Side-chain preferences of an antibody Fv modelled against oligoribonuclease

The starting design is an antibody Fv that sits across a helix of oligoribonuclease and the strand beside it. Its heavy chain (HC) reaches both elements and a neighbouring loop, while its light chain (LC) meets a largely charged helical surface. Every structure and outcome described here is computed, and none rests on a binding measurement.

Target sequence: MAVNDLRLVWLDMEMSGLDPEKERILEVAVVVTEPDLTLVAEGPVLVIHQSDEVLAGMDKWNTSTHGRSGLTEKVRTSVLTEEQAEDILLDFLAPLVPKGASPLCGNTISQDRRFMYKYMPRFESYFHYRNLDVSTLKELSRRWKPEVYKGFDKKSRHEALADIYESIDELRYYREHFIKL

Starting design: VH: QVQLQQSGPRLVRPSQTLSLTCAISGDSISSSGSIWSWIRQSPSRGLEWLGRTLSFITWINDYAVSVKSRITVNPDTSRNQFTLQLNSVTPEDTALYYCARTRFSTSSPMFSAFRYWGQGTLVTVSS VL: QSALTQPASVSGSPGQSITISCTGTSSDVGKYSKINWYQQHPDKAPKVLLYEDSKRPSGVSSRFSGSKSGNTASLTISGLQAEDQADYHCSSKEWGSPPVFGGGTKLTVL

Predicted complex (target, then binder):
Amino acid sequence: MAVNDLRLVWLDMEMSGLDPEKERILEVAVVVTEPDLTLVAEGPVLVIHQSDEVLAGMDKWNTSTHGRSGLTEKVRTSVLTEEQAEDILLDFLAPLVPKGASPLCGNTISQDRRFMYKYMPRFESYFHYRNLDVSTLKELSRRWKPEVYKGFDKKSRHEALADIYESIDELRYYREHFIKL
Amino acid sequence: QVQLQQSGPRLVRPSQTLSLTCAISGDSISSSGSIWSWIRQSPSRGLEWLGRTLSFITWINDYAVSVKSRITVNPDTSRNQFTLQLNSVTPEDTALYYCARTRFSTSSPMFSAFRYWGQGTLVTVSS
Amino acid sequence: QSALTQPASVSGSPGQSITISCTGTSSDVGKYSKINWYQQHPDKAPKVLLYEDSKRPSGVSSRFSGSKSGNTASLTISGLQAEDQADYHCSSKEWGSPPVFGGGTKLTVL
């Protein structure tokens, strides 16, 4: 299979909170698509071990959300470190997408990139410095065409892989209803 | 317990295709995060990684630059095995060939090491 | 373009300690690479001895230890025993790349 430099790498993370100085990565997933958003490959969903101290330090919302989904218990029992997760993610990506070719794709993806910079710097450096952030289109539609903004029903399951596919679907929605091609 | 059993011809003529099979028992070849490799060994070059097929949710192949134009590694899920095909062989391809497994998981810290190896197949390429 | 350089042979007497080196470029042996070590007896497949520079699988004697400094990884065998006579291979795994192997070292126990 030939490596294509226009392919898009989609990412989502679950974290213990919003501040990368205090909080940690709990789950990460990636998906690779062609430029037209057709699936090339679904990467692994990696749950990263964190200490009981980190898990106990989560706020009420994160404690409830990750407890209900079962993520907290998976994190407690996982043996993967952030560094090992980087190696796995890079083994997945390297045959599919050249280093530096893809922007980091997702929803509010700059937040994920802050955590990557601190805890997964090798993985972060594999992406082009640009982001492809679906939330940019969301904010524009909210201001310029509110009927389009209101027409997408986002569930935000807070499960990394499911949230990736939702972000891809959201971009397809804006391509059909918001972007003049 | 995972075991890898190799099979295939031990003598191949120059310009022909070398084909080897690695049969898996004790686990599914499709187990997520499994990485199935072919590695060969010769006195002049030591151990040499040739290629792999990666069992993420999608099968992905990756090959060493030195053989990339001639090699194919294929999973066969129905037979729980994977194969090596190396085209246009020369005497320089004479070696002891191994299949090997690496696996990542939330329960296995040895994901980067080849923990499981086949028994080895000595393939001679000569006329 | 061997990525990793090992001495071709080393020898030692029972009870001694010996060290086998594995040297590469900064990308092959450094901050982002992981070094694994394999022991291979005659007519046998290699067996994992150490992984991730210095970690030891269960069942492997504590006489085997690993370290990494600069661009050189080292396998040290203390209390050398006759059954340690074997070939030893290092391998390097760097982010996004397949693993590469050193040329191997034959250990002779005198």
């Amino acid at each position: 299979m030939a490596v294509n430099d226009l392919r898009l790498v989609w990412l989502d993370m679950e974290m213990s909170g919003l501040d990368p100085e205090k909080e940690r990565i709990l789950e990460v997933a990636v998906v690779v698509t062609e430029p037209d958003l057709t699936l090339v490959a679904e990467g692994p969903v990696l749950v990263i071990h964190q200490s009981d101290e980190v898990l106990a330090g989560m706020d009420k919302w994160n404690t409830s959300t990750h407890g209900r989904s079962g993520l907290t218990e998976k994190v407690r029992t996982s043996v993967l470190t952030e560094e090992q997760a980087e190696d796995i993610l890079l083994d997945f990506l390297a045959p599919l997408v050249p280093k530096g070719a893809s922007p980091l794709c997702g929803n509010t993806i700059s937040q994920d990139r802050r955590f990557m910079y601190k805890y997964m710097p090798r993985f972060e450096s594999y992406f082009h410095y640009r982001n492809l952030d679906v939330s940019t289109l969301k904010e524009l539609s909210r201001r310029w065409k509110p009927e389009v903004y209101k027409g997408f029903d986002k569930k935000s399951r807070h499960e990394a892989l499911a949230d990736i596919y939702e972000s891809i679907d959201e971009l397809r929605y804006y391509r059909e209803h918001f972007i003049k091609l | 317990q995972v075991q890898l059993q190799q099979s295939g011809p031990r003598l191949v003529r120059p310009s022909q295709t070398l084909s080897l099979t690695c049969a898996i028992s004790g686990d599914s070849i499709s187990s997520s995060g499994s990485i199935w490799s072919w590695i060969r060994q010769s006195p002049s070059r030591g151990l040499e990684w040739l290629g792999r097929t990666l069992s993420f949710i999608t099968w992905i192949n990756d090959y060493a630059v030195s053989v990339k134009s001639r090699i194919t590694v294929n999973p066969d899920t129905s037979r729980n095995q994977f194969t090596l095909q190396l085209n246009s062989v020369t005497p320089e391809d004479t070696a002891l060939y191994y299949c090997a497994r690496t696996r990542f998981s939330t329960s296995s810290p040895m994901f980067s090491a080849f923990r499981y190896w086949g028994q080895g197949t000595l393939v001679t390429v000569s006329s | 373009q061997s990525a990793l350089t090992q001495p071709a042979s080393v020898s030692g007497s029972p009870g001694q300690s010996i060290t086998i080196s594995c040297t590469g470029t900064s990308s092959d042996v450094g901050k982002y690479s992981k070094i694994n070590w394999y022991q291979q007896h005659p007519d046998k497949a290699p067996k994992v001895l150490l992984y991730e520079d210095s970690k030891r699988p269960s069942g492997v004697s504590s006489r085997f230890s690993g370290s990494k400094s600069g661009n050189t990884a080292s396998l040290t065998i203390s209390g050398l025993q006759a059954e340690d006579q074997a070939d030893y291979h290092c391998s390097s795994k760097e982010w996004g790349s397949p693993p590469v192997f050193g040329g191997g070292t034959k250990l002779t126990v005198l």

Residues are numbered sequentially along each chain, and those without an HC or LC label belong to the target. HC F56, HC I60, HC F104 and HC F111 cover a hydrophobic patch that includes P44, L46, I88 and F92, while LC K34 and LC K93 form salt bridges with E83 and D91, respectively. Each round is compared with the parent sequence, meaning the best design up to that point.

The first round combines LC Y32->E and LC W95->N. Both original rings lie against R122, and the tryptophan also touches L90. The modelled interaction gets weaker, and the variant cannot be placed reliably. Smaller polar groups probably fail to replace the aromatic packing, although the two effects cannot be separated.

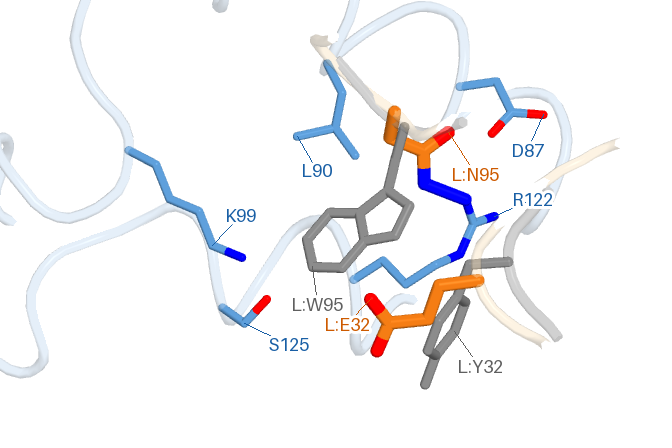
LC Y32->E and LC W95->N near L90 and R122, with old side chains in gray, new ones in orange and target residues in blue. Here and below, any dashes link polar atoms that lie close in one sampled model; a bond that most other predictions lack is treated as absent in the text.

Round 2 makes HC F111->Y, adding a hydroxyl to a ring that rests on Q84, D87 and I88. The modelled interaction becomes stronger, and this variant becomes the parent sequence. Tyrosine stays against D87 and I88 and gains a hydrogen bond to D91, the likely source of the improvement.

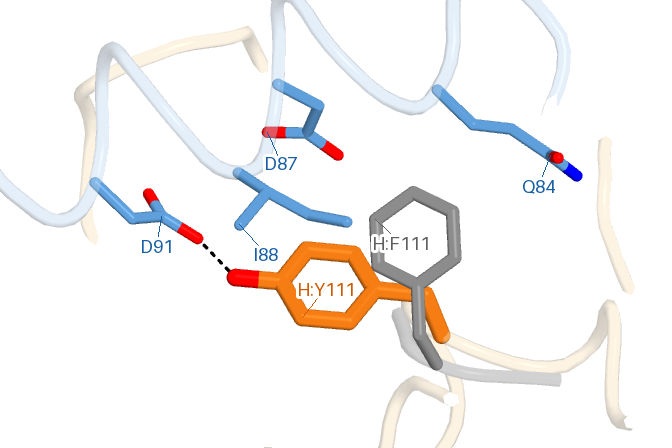
HC F111->Y beside Q84, D87, I88 and D91.

In round 3, HC F56->Y alters the ring covering P44, I88 and F92, while LC G96->M enlarges a residue that only grazes D87, L90, D91 and A94. The result is a much weaker modelled interaction with no dependable binding geometry. A hydroxyl in a nonpolar site could be responsible, as could a methionine crowding the helix.

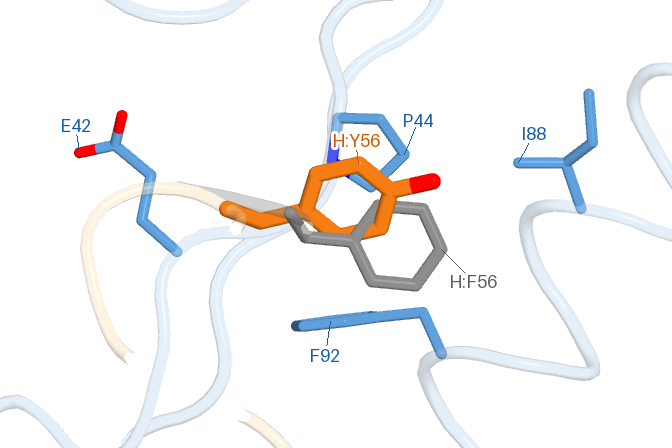
HC F56->Y, overlaid on the parent's pose, near P44, I88 and F92.

Round 4 introduces HC R52->T, HC N61->T and HC F104->N. In the parent sequence, the arginine forms a salt bridge with D91, the asparagine brushes P95, and the phenylalanine lies on L46 and I88. The modelled interaction weakens sharply, leaving the Fv's position uncertain. Losing both a charge pair and hydrophobic cover is a plausible cause.

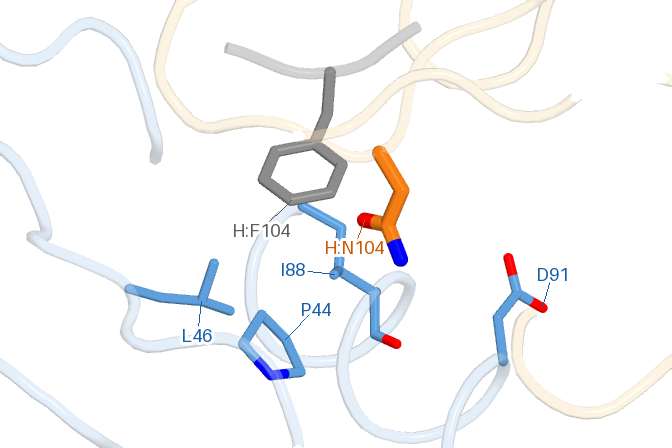
HC F104->N, overlaid on the parent's pose, near P44, L46 and I88.

Round 5 applies HC F56->L alone, at the contact with P44, I88 and F92. The modelled interaction is much weaker, and no convincing complex emerges. Since leucine is also nonpolar, the site appears to need the size and flat shape of the phenyl ring.

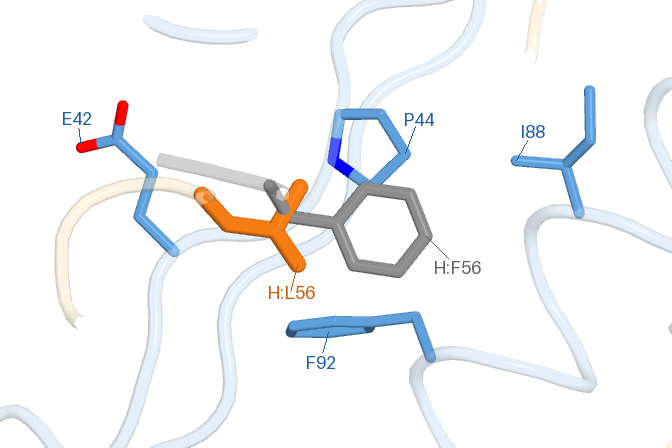
HC F56->L, overlaid on the parent's pose, with P44, I88 and F92.

HC R52->K, in round 6, exchanges the salt-bridge partner of D91 for another cation. This makes the modelled interaction far weaker, with no trustworthy placement. Charge alone seems insufficient, perhaps because lysine lacks the reach and branched hydrogen bonding of arginine.

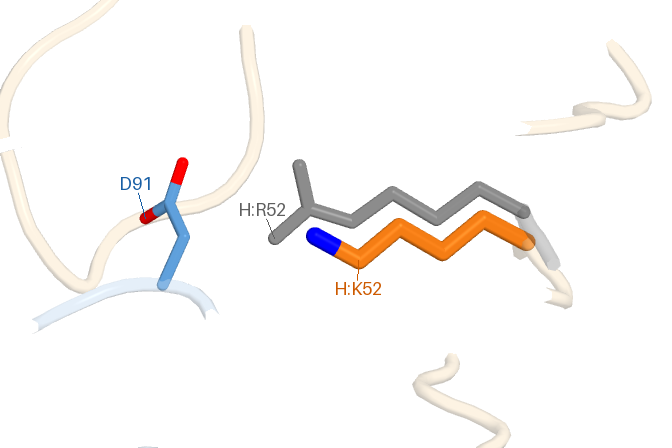
HC R52->K beside D91.

Round 7 brings together HC I57->G, HC F104->Y and HC T106->Q. The isoleucine touches E42, the phenylalanine covers L46 and I88, and the threonine rests on S78 while its backbone bonds to that of V79. The modelled interaction gets much stronger, and all three substitutions enter the parent sequence. Glycine forms a main-chain hydrogen bond with E42, possibly because its flexibility lets the loop approach the strand. Tyrosine preserves the ring's packing, while glutamine keeps the V79 bond, hydrogen-bonds to the V45 backbone and lies against L80. The added backbone bonds may explain the gain, but no substitution is isolated here.

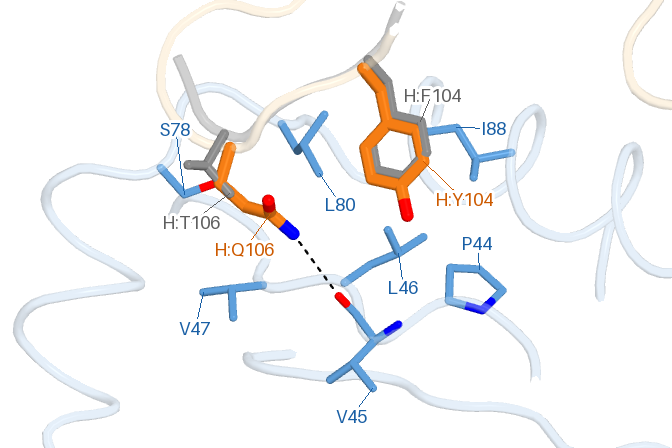
HC T106->Q and HC F104->Y among V45, L46, S78, L80 and I88.

Round 8 tests HC R52->K, HC I60->L and LC W95->Y. The arginine pairs with D91, the isoleucine contacts F92, P95 and L96, and the tryptophan spans E83, E86, D87, L90 and R122. A far weaker modelled interaction follows, and the contacts cannot be assigned. The lysine, already damaging alone, may be enough to account for this.

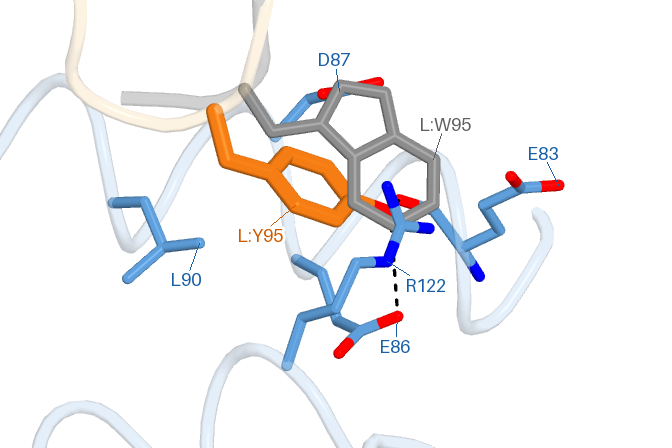
LC W95->Y with E83, E86, D87, L90 and R122.

Round 9 takes LC W95->Y by itself, replacing that same broad tryptophan contact. The modelled interaction weakens. Tyrosine packs only against D87 and D91, and elsewhere HC G57 and HC T58 lose their backbone bonds to E42 while HC I60 leaves P95. The larger indole may therefore help to seat the whole Fv.

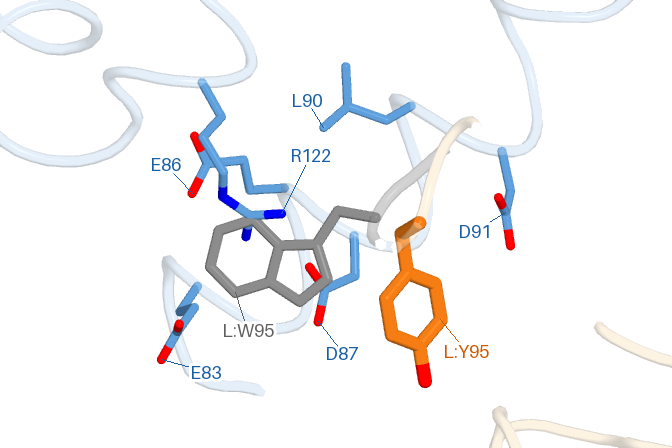
LC W95->Y near D87, L90, D91 and R122.

Round 10 comprises HC Y104->L, LC W95->R and LC G96->V. The tyrosine covers L46 and I88, the tryptophan lies between the helix and R122, and the glycine backbone now bonds to D91. The modelled interaction becomes much weaker and the docking is unresolved. Removal of two rings and crowding by valine could each contribute.

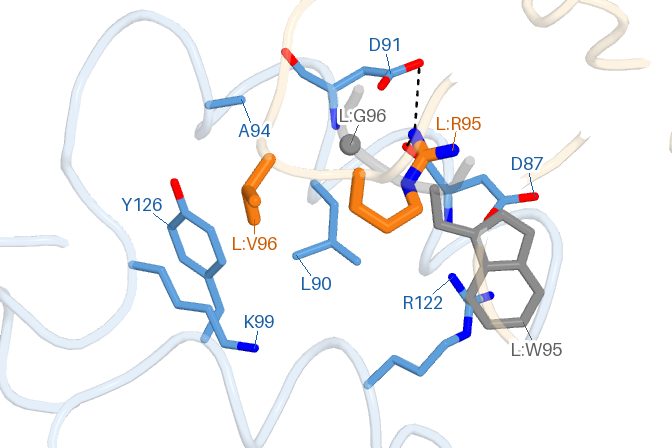
LC W95->R and LC G96->V near D87, L90, D91 and R122.

In round 11, the substitutions are HC W36->S, HC G57->I and LC E94->V. The tryptophan has no lasting target contact, the glycine bonds to the E42 backbone, and the glutamate forms a salt bridge with R122. Together they weaken the modelled interaction. Isoleucine touches E42, but neither it nor HC T58 makes the backbone bond, and serine and valine make no persistent contact. This fits a role for glycine, though the lost salt bridge may also matter.

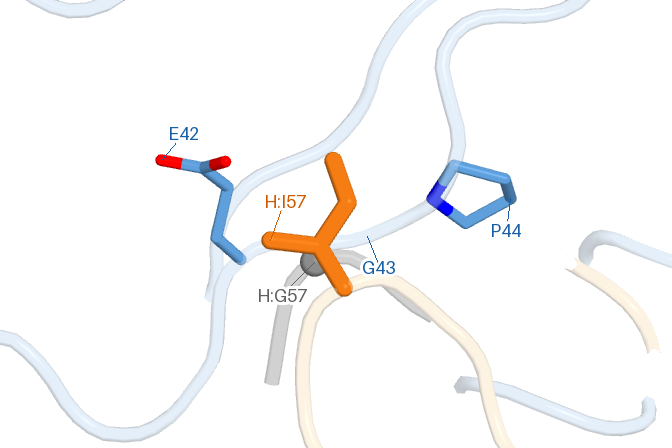
HC G57->I alongside E42, G43 and P44.

Round 12 makes HC R52->Y, LC Y32->F and LC G96->E, where the arginine and the glycine backbone engage D91 and the tyrosine leans on R122. The modelled interaction is far weaker, with no settled arrangement. Removing a positive charge and adding a negative one near D91 is probably unfavorable.

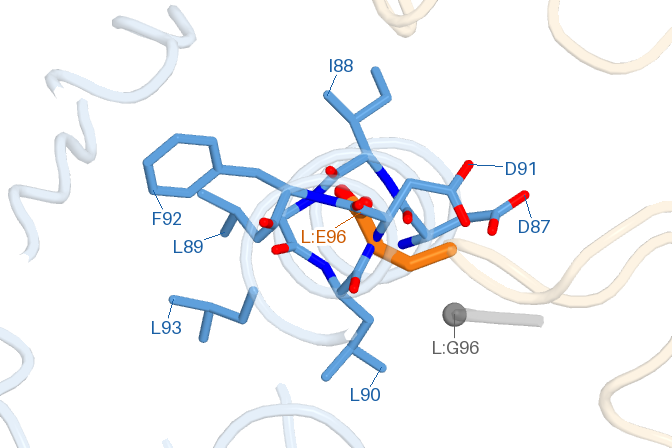
LC G96->E, overlaid on the parent's pose, near D87, L90 and D91.

With HC Q106->N, round 13 shortens a residue that bonds to the backbones of V45 and V79 and touches L80. The modelled interaction gets weaker. Asparagine retains the V79 bond but reaches the backbone of V47 instead of V45, and both the L80 contact and the bond between HC G57 and E42 disappear. Glutamine's extra length seems better suited to spanning strand and loop.

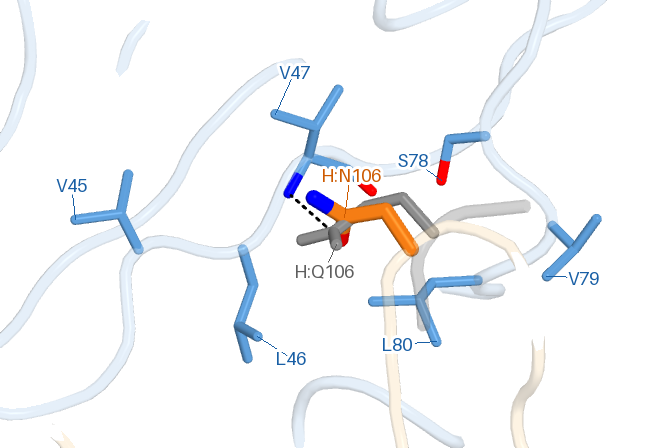
HC Q106->N with V45, V47, V79 and L80.

Round 14 pairs LC Y32->F, at the R122 contact, with LC G96->H, at the backbone bond to D91. The modelled interaction weakens greatly, and no reliable complex is obtained. Every variant giving LC G96 a side chain has fared similarly, suggesting limited room, although each also carries other substitutions.

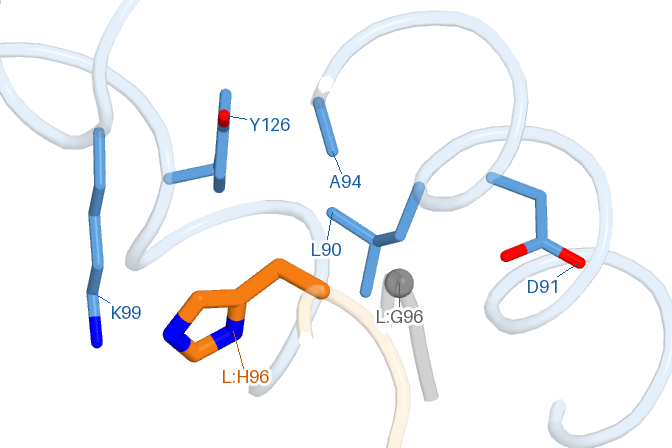
LC G96->H near L90, D91 and A94.

Round 15 introduces LC I35->V and LC E52->D. The isoleucine has no consistent target contact, while the glutamate hydrogen-bonds to Q84. The modelled interaction grows stronger, and both substitutions join the parent sequence. Valine likewise makes no lasting contact and aspartate only skims Q84, so the contacts do not explain the gain.

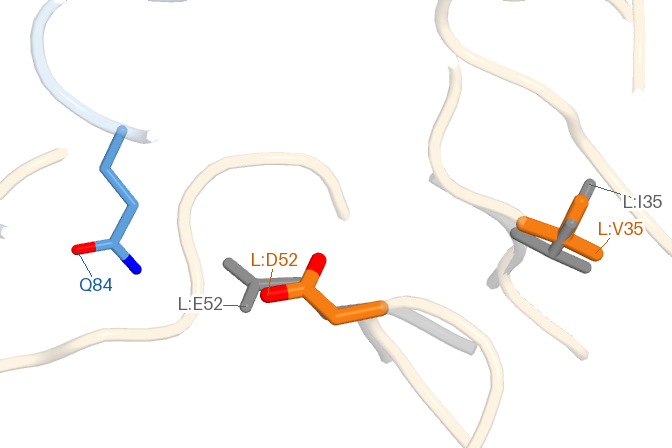
LC E52->D and LC I35->V, shown with Q84.

In round 16, HC R52->W puts an indole in place of the arginine paired with D91. The modelled interaction turns much weaker. Tryptophan finds no stable partner, and although HC Y104 gains a hydrogen bond to D91, it leaves L46. HC Y111 also loses I88, and HC T58 its backbone bond to E42, suggesting that the salt bridge keeps the surrounding loops aligned.

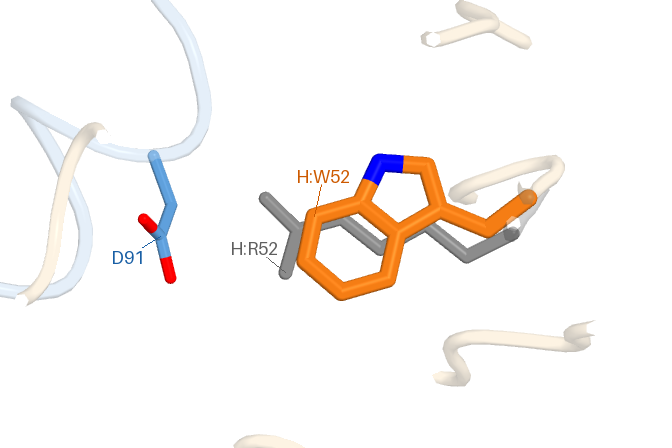
HC R52->W beside D91.

Round 17 combines HC Q106->H and LC K93->H. In the current parent sequence, the glutamine bonds to S78 and the V79 backbone and touches L80, while the lysine forms salt bridges with D87 and D91. The modelled interaction is weaker. HC H106 keeps the V79 bond, bonds to the V47 backbone and rests on V47, S78 and L80, while LC W95 trades E83 for L90. LC H93 offers only a hydrogen bond to D91, so lost charge pairing is a plausible, though not isolated, cause.

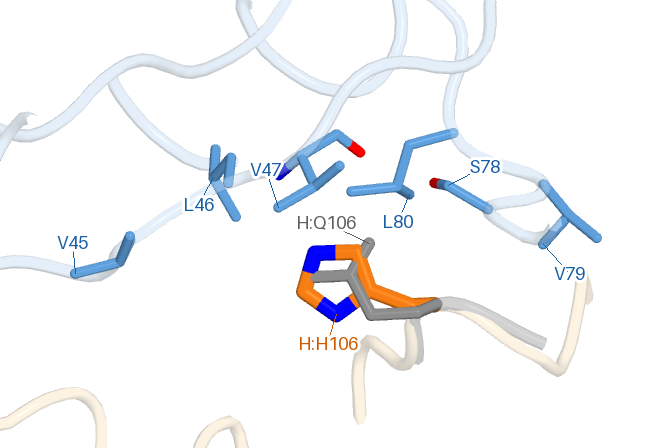
HC Q106->H among V47, S78, V79 and L80.

The best design overall comes from round 15, and its modelled interaction is much stronger than that of the start. It carries HC I57->G, HC F104->Y, HC T106->Q, HC F111->Y, LC I35->V and LC E52->D.

Final design: VH: QVQLQQSGPRLVRPSQTLSLTCAISGDSISSSGSIWSWIRQSPSRGLEWLGRTLSFGTWINDYAVSVKSRITVNPDTSRNQFTLQLNSVTPEDTALYYCARTRYSQSSPMYSAFRYWGQGTLVTVSS VL: QSALTQPASVSGSPGQSITISCTGTSSDVGKYSKVNWYQQHPDKAPKVLLYDDSKRPSGVSSRFSGSKSGNTASLTISGLQAEDQADYHCSSKEWGSPPVFGGGTKLTVL

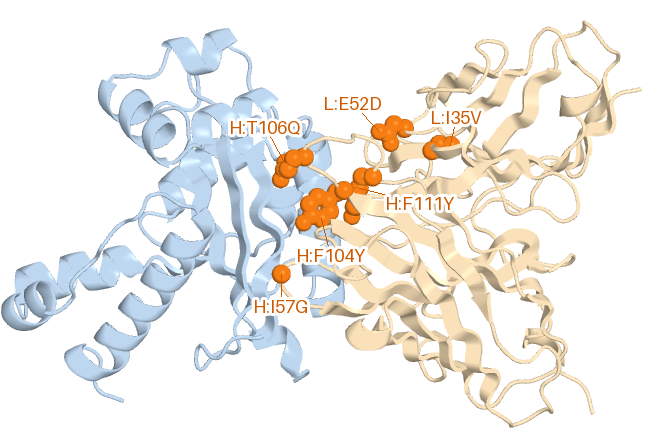
The final complex, with the target in pale blue, the binder in pale orange and side chains that differ from the start as orange spheres.

Against this target, the predictions favor a binder that surrounds D91 with cations and hydrogen-bond donors: HC R52, HC Y111 and, less certainly, LC K93. They favor aromatic cover for the hydrophobic patch, with HC F56 over P44, I88 and F92 and probably a ring at HC 104 over L46, together with the broad indole of LC W95 near R122. At the edges, HC Q106 supplies a long polar side chain, and HC G57 appears to permit backbone pairing with E42. The substitutions to avoid are replacements of HC R52, even by lysine, smaller side chains at HC F56, HC Q106 or LC W95, and probably any added bulk at LC G96.